Reading a minibinder interface on an acidic helical target

The surface this binder covers is built mostly from helices and is rich in acidic side chains, with a few greasy and aromatic residues between them. It belongs to the antitoxin component of a toxin-antitoxin system, a ribbon-helix-helix domain protein from Lachnospiraceae. The binder is a 70-residue minibinder. All structures and binding effects here are computed estimates, not measurements, and only experiments could confirm them.

Target sequence: MFMFNQLNVQSEKERQIAINLSESDCNYLIYLCGEVGISIGNLIETFLCDLISNEKAQGSDESKLVRNWFDRCDFSRLPNNYLLSHLIETEYDPKEYVEYLELIEESEYDKEYSELHPDEIDKEEGELIEADIETWNEKLNEMKDGWHPGRITDMVKEHEIIKEWIKNKENLLSGKLCK

Starting binder sequence: SLLPIYESLRESLERRGLTLVSPRKILRAAIELARARGGTESREEILREVARRFFPPEVVEEIIRDVFGV

Modelled complex:
């Protein structure tokens, strides 16, 4: 456990995360941390390290308690039928999913343009546009295979969840502010 | 019809994991180049030259072999 943390310290980079706390909660946390001689940053780092520790290799009692807390939270216990969760569980790259979406959107735009400008775009170009759209839809369908959507979730919302997750991941990893 | 060539190109790209590249854009560039060259070069020569705009040489040769069966 501690040896793994030392290796992580060698590769560590400062990350910026925004959290919402009242002033009174901030004061309470500052005094709580002060009583035991740590910073709020040290508290958070310790908690996160315990959360992500590999219990199979060498679990501590603290790591098990933090993981058990995580598993008991509503976000872990409630049914999660999000497409993002499916992509992660099946080891697909959510960024690649969005890239296919963007290619389809570009091709749909090209299709609409070709329909409005038949003098500029011949019939064979229209056929190739449709073939591109079908090609990338087949990739998206492969990535969604085995996914059982939530009862009320629409695809626009599903895609926004994925895009926001990608944005937050990229911000966190690049040292930008992650919300 | 260009669909048979499209399908051969698409399958070659998929075999190589190059699925984010549009076969349509490659073929459109090939048609434009063929017009600029006045139809004096083979389809294979034209597609090879266009494919070099998108891929490294070794990948281009693999794609050409897949599409033209050489």

On the target, the acidic residues include E96, E99, E106, D110, E124, E125, E127 and D132. Among them lie Y100, L103, L128, I129, A131 and W136, with K139 a rare positive charge. The starting binder meets this surface with its first helix, the following loop and the start of its second helix. Binder Y6 sits against target L128, A131 and D132, binder L20 lies against E99, Y100 and L103, and binder R24 forms salt bridges with D110, E125 and D132.

1. Binder Y6, in the first helix, packs against target L128, A131 and D132, and its side chain hydrogen-bonds to D132, T135 and the backbone of A131 and D132. P23, at the start of the second helix, only grazes D132. What happens with Y6W and P23Y together?
Prediction: the pair is strongly deleterious, and the model finds no reliable placement for it. W6 is larger and lacks tyrosine's hydroxyl, which may not suit this spot, but P23Y changed too, so neither mutation can be blamed alone. The starting design remains the best design so far.

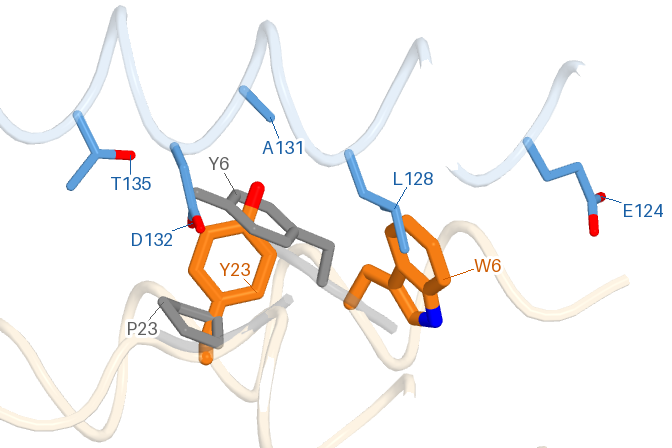
Close-up of Y6W and P23Y laid onto the earlier design's pose, with old side chains in gray, new ones in orange and target residues E124, L128, A131, D132 and T135 in blue. Each close-up shows one of several predicted models, with close polar atoms joined by dashes; only those that persist from model to model count as bonds in the text.

2. Now Y6 changes alone, to a smaller, purely greasy side chain: Y6I. Can packing against L128 and A131 make up for the lost hydrogen bonds?
Prediction: apparently not. This is a much poorer predicted binder, again without a dependable pose. Because the mutation stands alone, the loss belongs to position 6; a likely reason is that isoleucine cannot hydrogen-bond to target D132. Y6 stays.

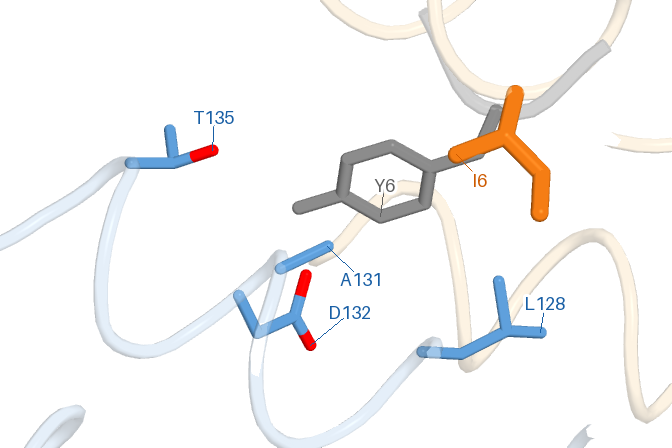
Close-up of Y6I laid onto the earlier design's pose, with target residues L128, A131, D132 and T135.

3. Leucine is another greasy choice at position 6. This design combines Y6L with S22T in the loop, where S22 hydrogen-bonds to target D132 and packs on W136. Does the pair hold?
Prediction: a large loss, with no trustworthy interface to inspect. Y6L removes the same polar group as Y6I did, which may be enough to explain the result, while the effect of S22T remains unknown. Neither mutation is kept.

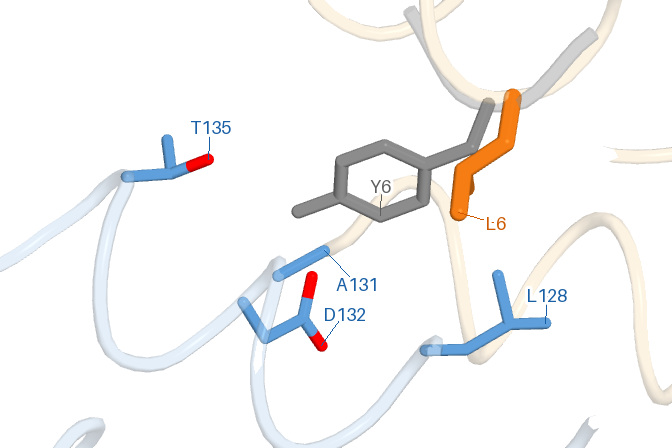
Close-up of Y6L laid onto the earlier design's pose, with target residues L128, A131, D132 and T135.

4. Binder L20, in the loop, packs on target E99, Y100 and L103. With two acids nearby on the target, E96 and E99, would a positive charge do better? The design carries L20K and, beside target D132, P23H.
Prediction: the pair is expected to destabilize the complex severely, and no clear pose emerges. Lysine could attract the acids but gives up greasy contact with Y100 and L103, a possible reason for the loss. P23H may share the blame, and both are dropped.

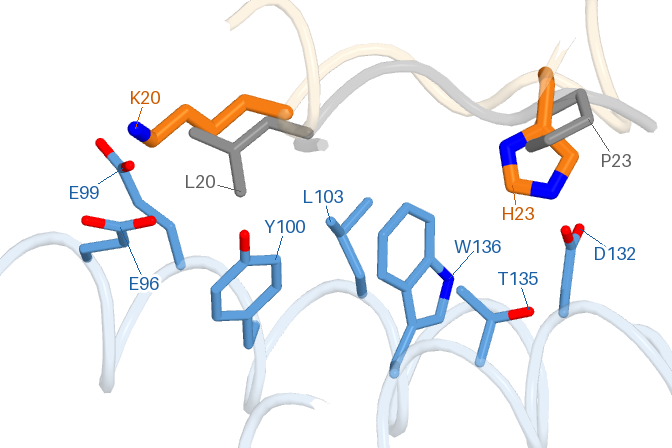
Close-up of L20K and P23H, with target residues E96, E99, Y100, L103, D132, T135 and W136.

5. Binder L3, in the first helix, packs on target E127, a greasy side chain against an acid. What does L3K do?
Prediction: beneficial. K3 still packs on E127 and adds a salt bridge to it, and this match of opposite charges is the likely source of the gain. It comes despite the loss of Y6's hydrogen bonds to T135 and the A131 backbone, and of R10's packing on T135. L3K is carried forward in the best design so far.

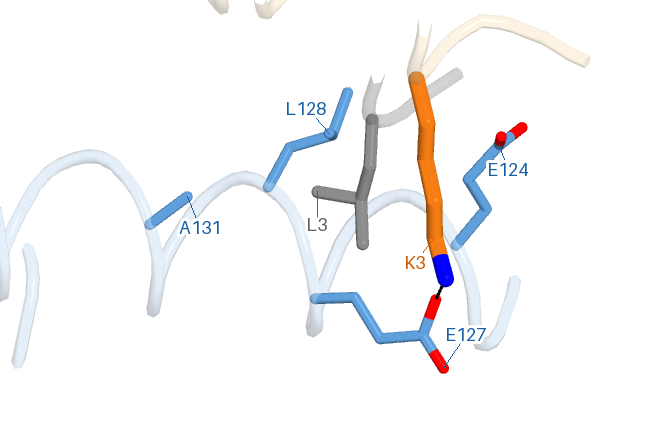
Close-up of L3K, with target residues E124, E127, L128 and A131.

6. In the second helix, binder R24 forms salt bridges with target D110, E125 and D132 and packs on E125, L128 and I129. I31, further along, has no steady target contact. What if R24Y gives up a charge while I31K adds one?
Prediction: the two together are expected to stabilize the complex, a plain gain. Y24 keeps the packing on E125, L128 and I129, hydrogen-bonds to E125, and makes a backbone hydrogen bond to D132. K31 forms a salt bridge with E125, and the unchanged K25 now forms one with D110. Charge moved to neighbouring positions may offset the lost arginine, though the gain cannot be divided between the mutations. Both join L3K in the best design so far.

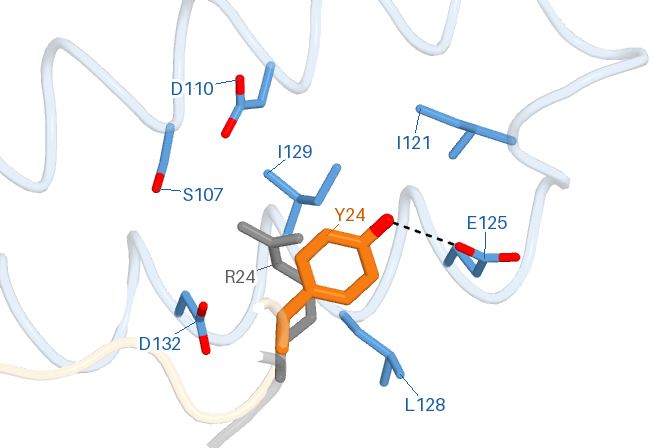
Close-up of R24Y, with target residues S107, D110, I121, E125, L128, I129 and D132.

7. Would histidine serve at position 24 in place of the new tyrosine? Y24H is tried along with Y6L, at the position where Y6 still packs on target L128, A131 and D132 and hydrogen-bonds to D132.
Prediction: far poorer than the best design so far, with the binding pose left unsettled. Y6L again removes a polar group facing D132, a plausible cause, so the design says little about histidine at position 24. Y6 and Y24 both remain.

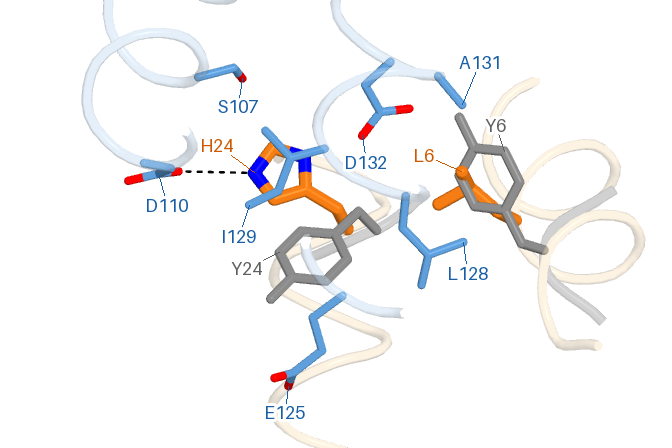
Close-up of Y24H and Y6L, with target residues S107, D110, E125, L128, I129, A131 and D132.

8. Near the start of the first helix, binder L2 now meets the target through a backbone hydrogen bond to E124. If the backbone makes the contact, does the side chain matter? The mutation is L2S.
Prediction: it seems to matter a great deal, for L2S alone is strongly deleterious and yields no firm pose. The listed contact does not explain this, since serine has a backbone too. Losing leucine's greasy bulk may be the problem, but that is only an inference. L2 is retained.

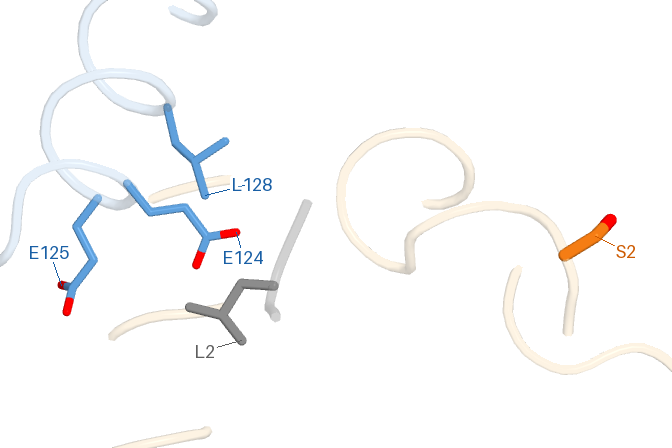
Close-up of L2S laid onto the earlier design's pose, with target residues E124, E125 and L128.

9. Methionine is greasy and flexible. Can it replace both Y6, beside target L128, A131 and D132, and L20, which now packs on E96, E99, Y100 and L103? The design is Y6M with L20M.
Prediction: a heavy predicted loss, with no well-defined complex. M6 cannot replace tyrosine's hydrogen bond to D132, a likely contributor. Whether M20 would be tolerated by itself stays open, and neither mutation is adopted.

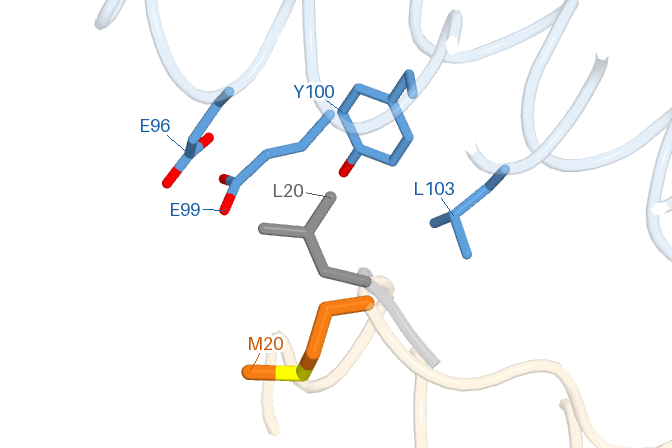
Close-up of L20M laid onto the earlier design's pose, with target residues E96, E99, Y100 and L103.

10. Binder L13, in the first helix, has no steady contact with the target. What should L13M change?
Prediction: neutral. M13 also makes no steady target contact, and the only listed difference is that L20 no longer packs on E96. Swapping one greasy side chain for another away from the target plausibly costs little. L13 stays in the best design so far.

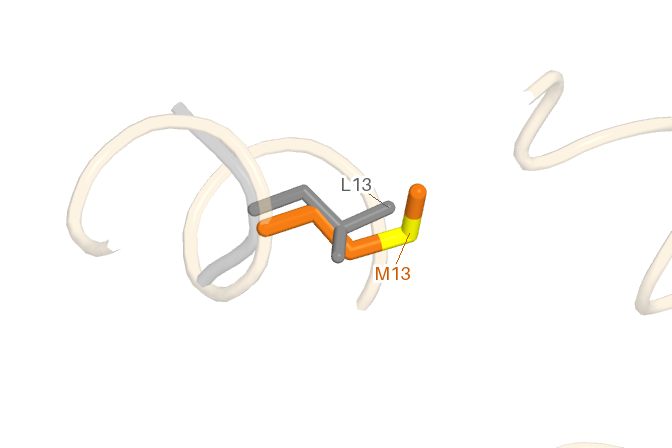
Close-up of L13M, where no target residue is close enough to be drawn.

11. Position 6 returns, now alone and with a ring that is also polar: Y6H. Can histidine do the work of Y6 against target L128, A131 and D132?
Prediction: about as good as the best design so far. H6 keeps the packing on L128 and the hydrogen bond to D132, but loses packing on A131 and D132 and the bond to the D132 backbone. Elsewhere, binder E14 gains a salt bridge with target K139. Keeping a polar group at D132 probably helps histidine pass. With no clear gain, Y6 is kept.

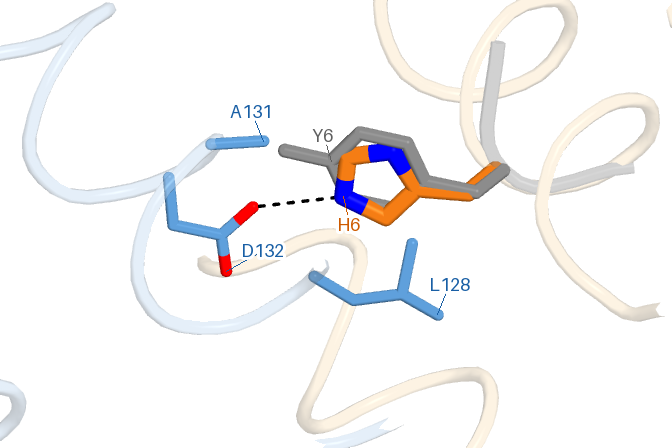
Close-up of Y6H, with target residues L128, A131 and D132.

12. Binder V21, in the loop, only brushes target L103 and W136. Would the larger aromatic side chain of V21Y gain a real foothold?
Prediction: no appreciable change. Y21 makes only slight contact with W136 and none with L103, so the added size brings little new contact, which fits the neutral result. V21 remains.

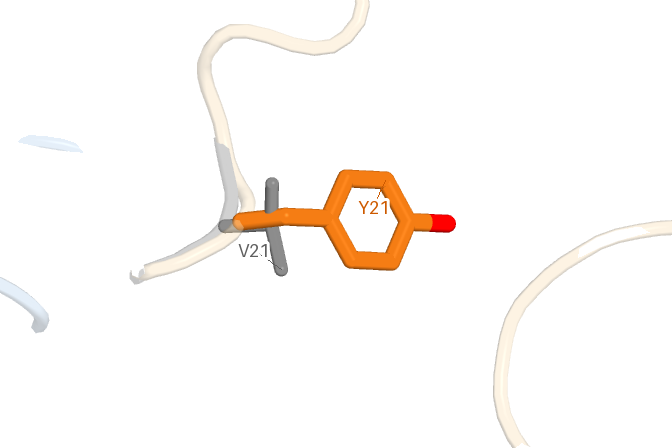
Close-up of V21Y, where no target residue is close enough to be drawn.

13. What if two contact side chains are cut back together? L20G strips the one packing on target E96, E99, Y100 and L103, while Y24Q replaces the ring that packs on E125, L128 and I129.
Prediction: much worse, and the model commits to no binding pose. Glycine has no side chain to cover Y100 and L103, and glutamine has no aromatic ring, so either change could hurt. The design cannot separate them, and L20 and Y24 stay.

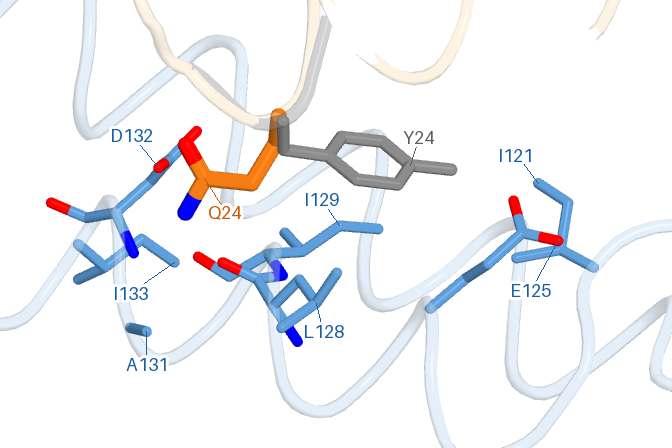
Close-up of Y24Q laid onto the earlier design's pose, with target residues I121, E125, L128, I129, A131, D132 and I133.

14. Binder R10 barely reaches target T135, while S22 hydrogen-bonds to D132 and packs on W136. How does the design fare with R10Q and S22H?
Prediction: the pair is expected to destabilize the complex strongly, leaving no interface that can be read with confidence. R10Q removes a positive charge near an acidic surface and S22H puts a bulkier group in the loop, but the contacts do not show which matters. Both are left out.

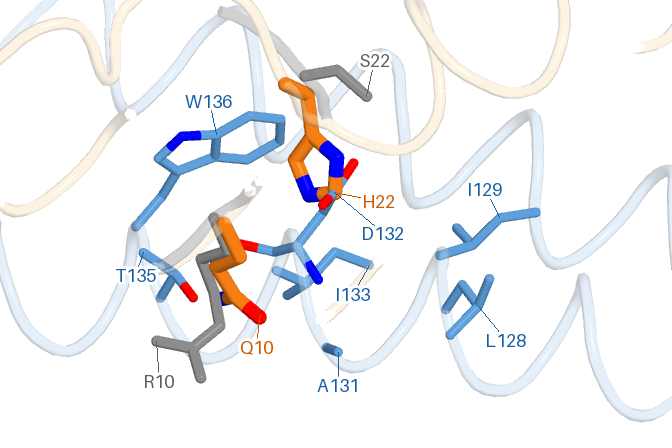
Close-up of S22H and R10Q laid onto the earlier design's pose, with target residues L128, I129, A131, D132, I133, T135 and W136.

15. Position 2 now keeps a greasy side chain but gains a ring, L2F, while position 20 turns polar, L20N. L2 makes its backbone hydrogen bond to target E124, and L20 packs on E96, E99, Y100 and L103. Does the combination work?
Prediction: strongly deleterious, again with no convincing pose. Asparagine is a weaker partner than leucine for the greasy parts of Y100 and L103, which may contribute, but L2F could be at fault as well. L2 and L20 are unchanged.

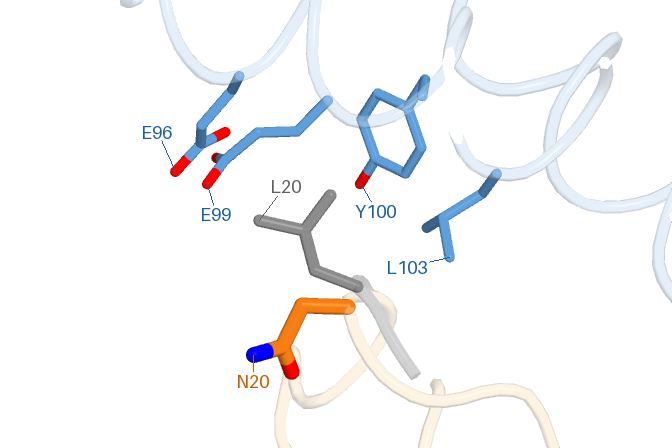
Close-up of L20N laid onto the earlier design's pose, with target residues E96, E99, Y100 and L103.

16. In the best design so far, binder K3 lies only lightly against target E124, E127 and L128. Does a different positive side chain, K3R, improve on it?
Prediction: neutral. R3 packs on L128 and makes a backbone hydrogen bond to E124, yet the predicted binding hardly moves. Both side chains carry a positive charge, which may be why they are interchangeable here. K3 is kept.

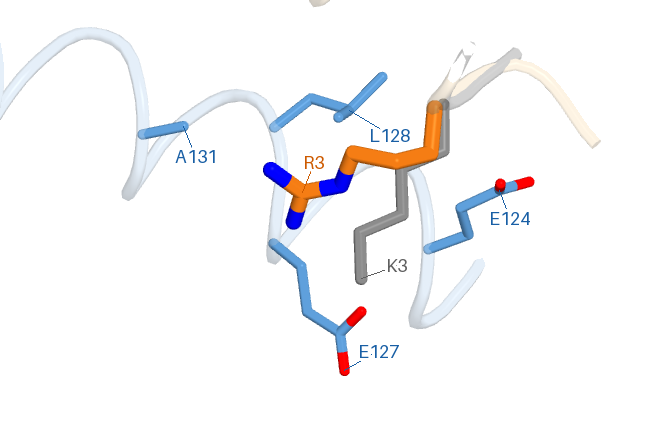
Close-up of K3R, with target residues E124, E127, L128 and A131.

17. Y6F keeps the aromatic ring beside target L128, A131 and D132 but removes the hydroxyl. It comes with P23R, which places a positive charge near D132. Is the ring enough?
Prediction: a much poorer predicted binder, with no settled placement on the target. Phenylalanine cannot hydrogen-bond to D132 through its side chain, a likely reason, although P23R prevents a clean verdict. Neither mutation is carried forward.

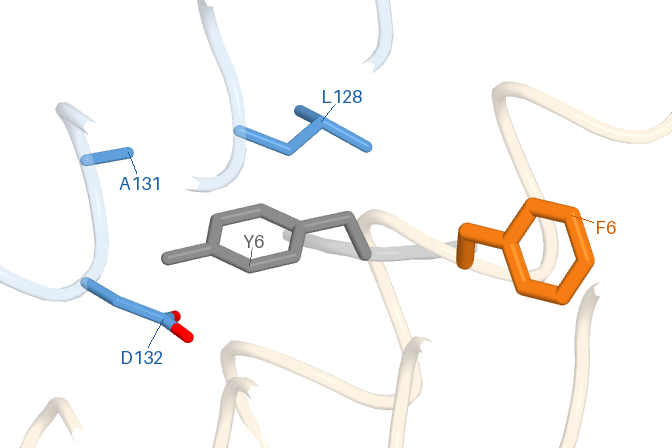
Close-up of Y6F laid onto the earlier design's pose, with target residues L128, A131 and D132.

The overall best design is the starting binder with L3K, R24Y and I31K, and it is a far better predicted binder than the start.

Final binder sequence: SLKPIYESLRESLERRGLTLVSPYKILRAAKELARARGGTESREEILREVARRFFPPEVVEEIIRDVFGV

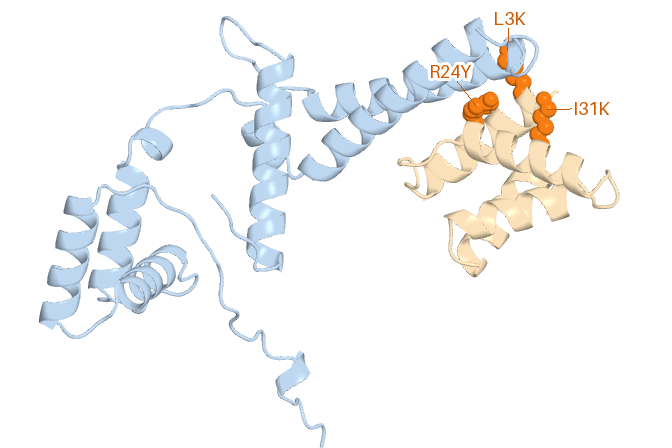
The whole final complex, with the target in pale blue, the binder in pale orange and the side chains that differ from the start as orange spheres.

What this target wants from a binder

The predictions favor a binder that answers the target's acids with positive charge and still covers its greasy patches. At position 3, lysine is favored over leucine and arginine does as well as lysine, so a positive side chain near E127 and E124 is the need. In the second helix, K25, R28 and K31 form modelled salt bridges with E106, D110 and E125, though the benefit of K31 was seen only together with R24Y.

Position 6 wants a ring with a polar group that can hydrogen-bond to D132. Tyrosine and histidine both serve, isoleucine alone fails, and leucine, methionine, phenylalanine and tryptophan fail in company with other mutations. Position 24 does well with tyrosine, which packs on L128 and I129 while bonding to E125; histidine and glutamine there remain unresolved.

Leucine is the safe choice at position 20, against Y100 and L103. Lysine, methionine, glycine and asparagine all appear in failed designs, but never alone. Leucine is also favored at position 2, where serine alone is costly for reasons the contacts do not show. S22 and P23 are best left as they are, since every design that changes them does badly, though always with a second mutation. Positions 13 and 21 tolerated the single changes tried, so they offer room to vary but little predicted gain.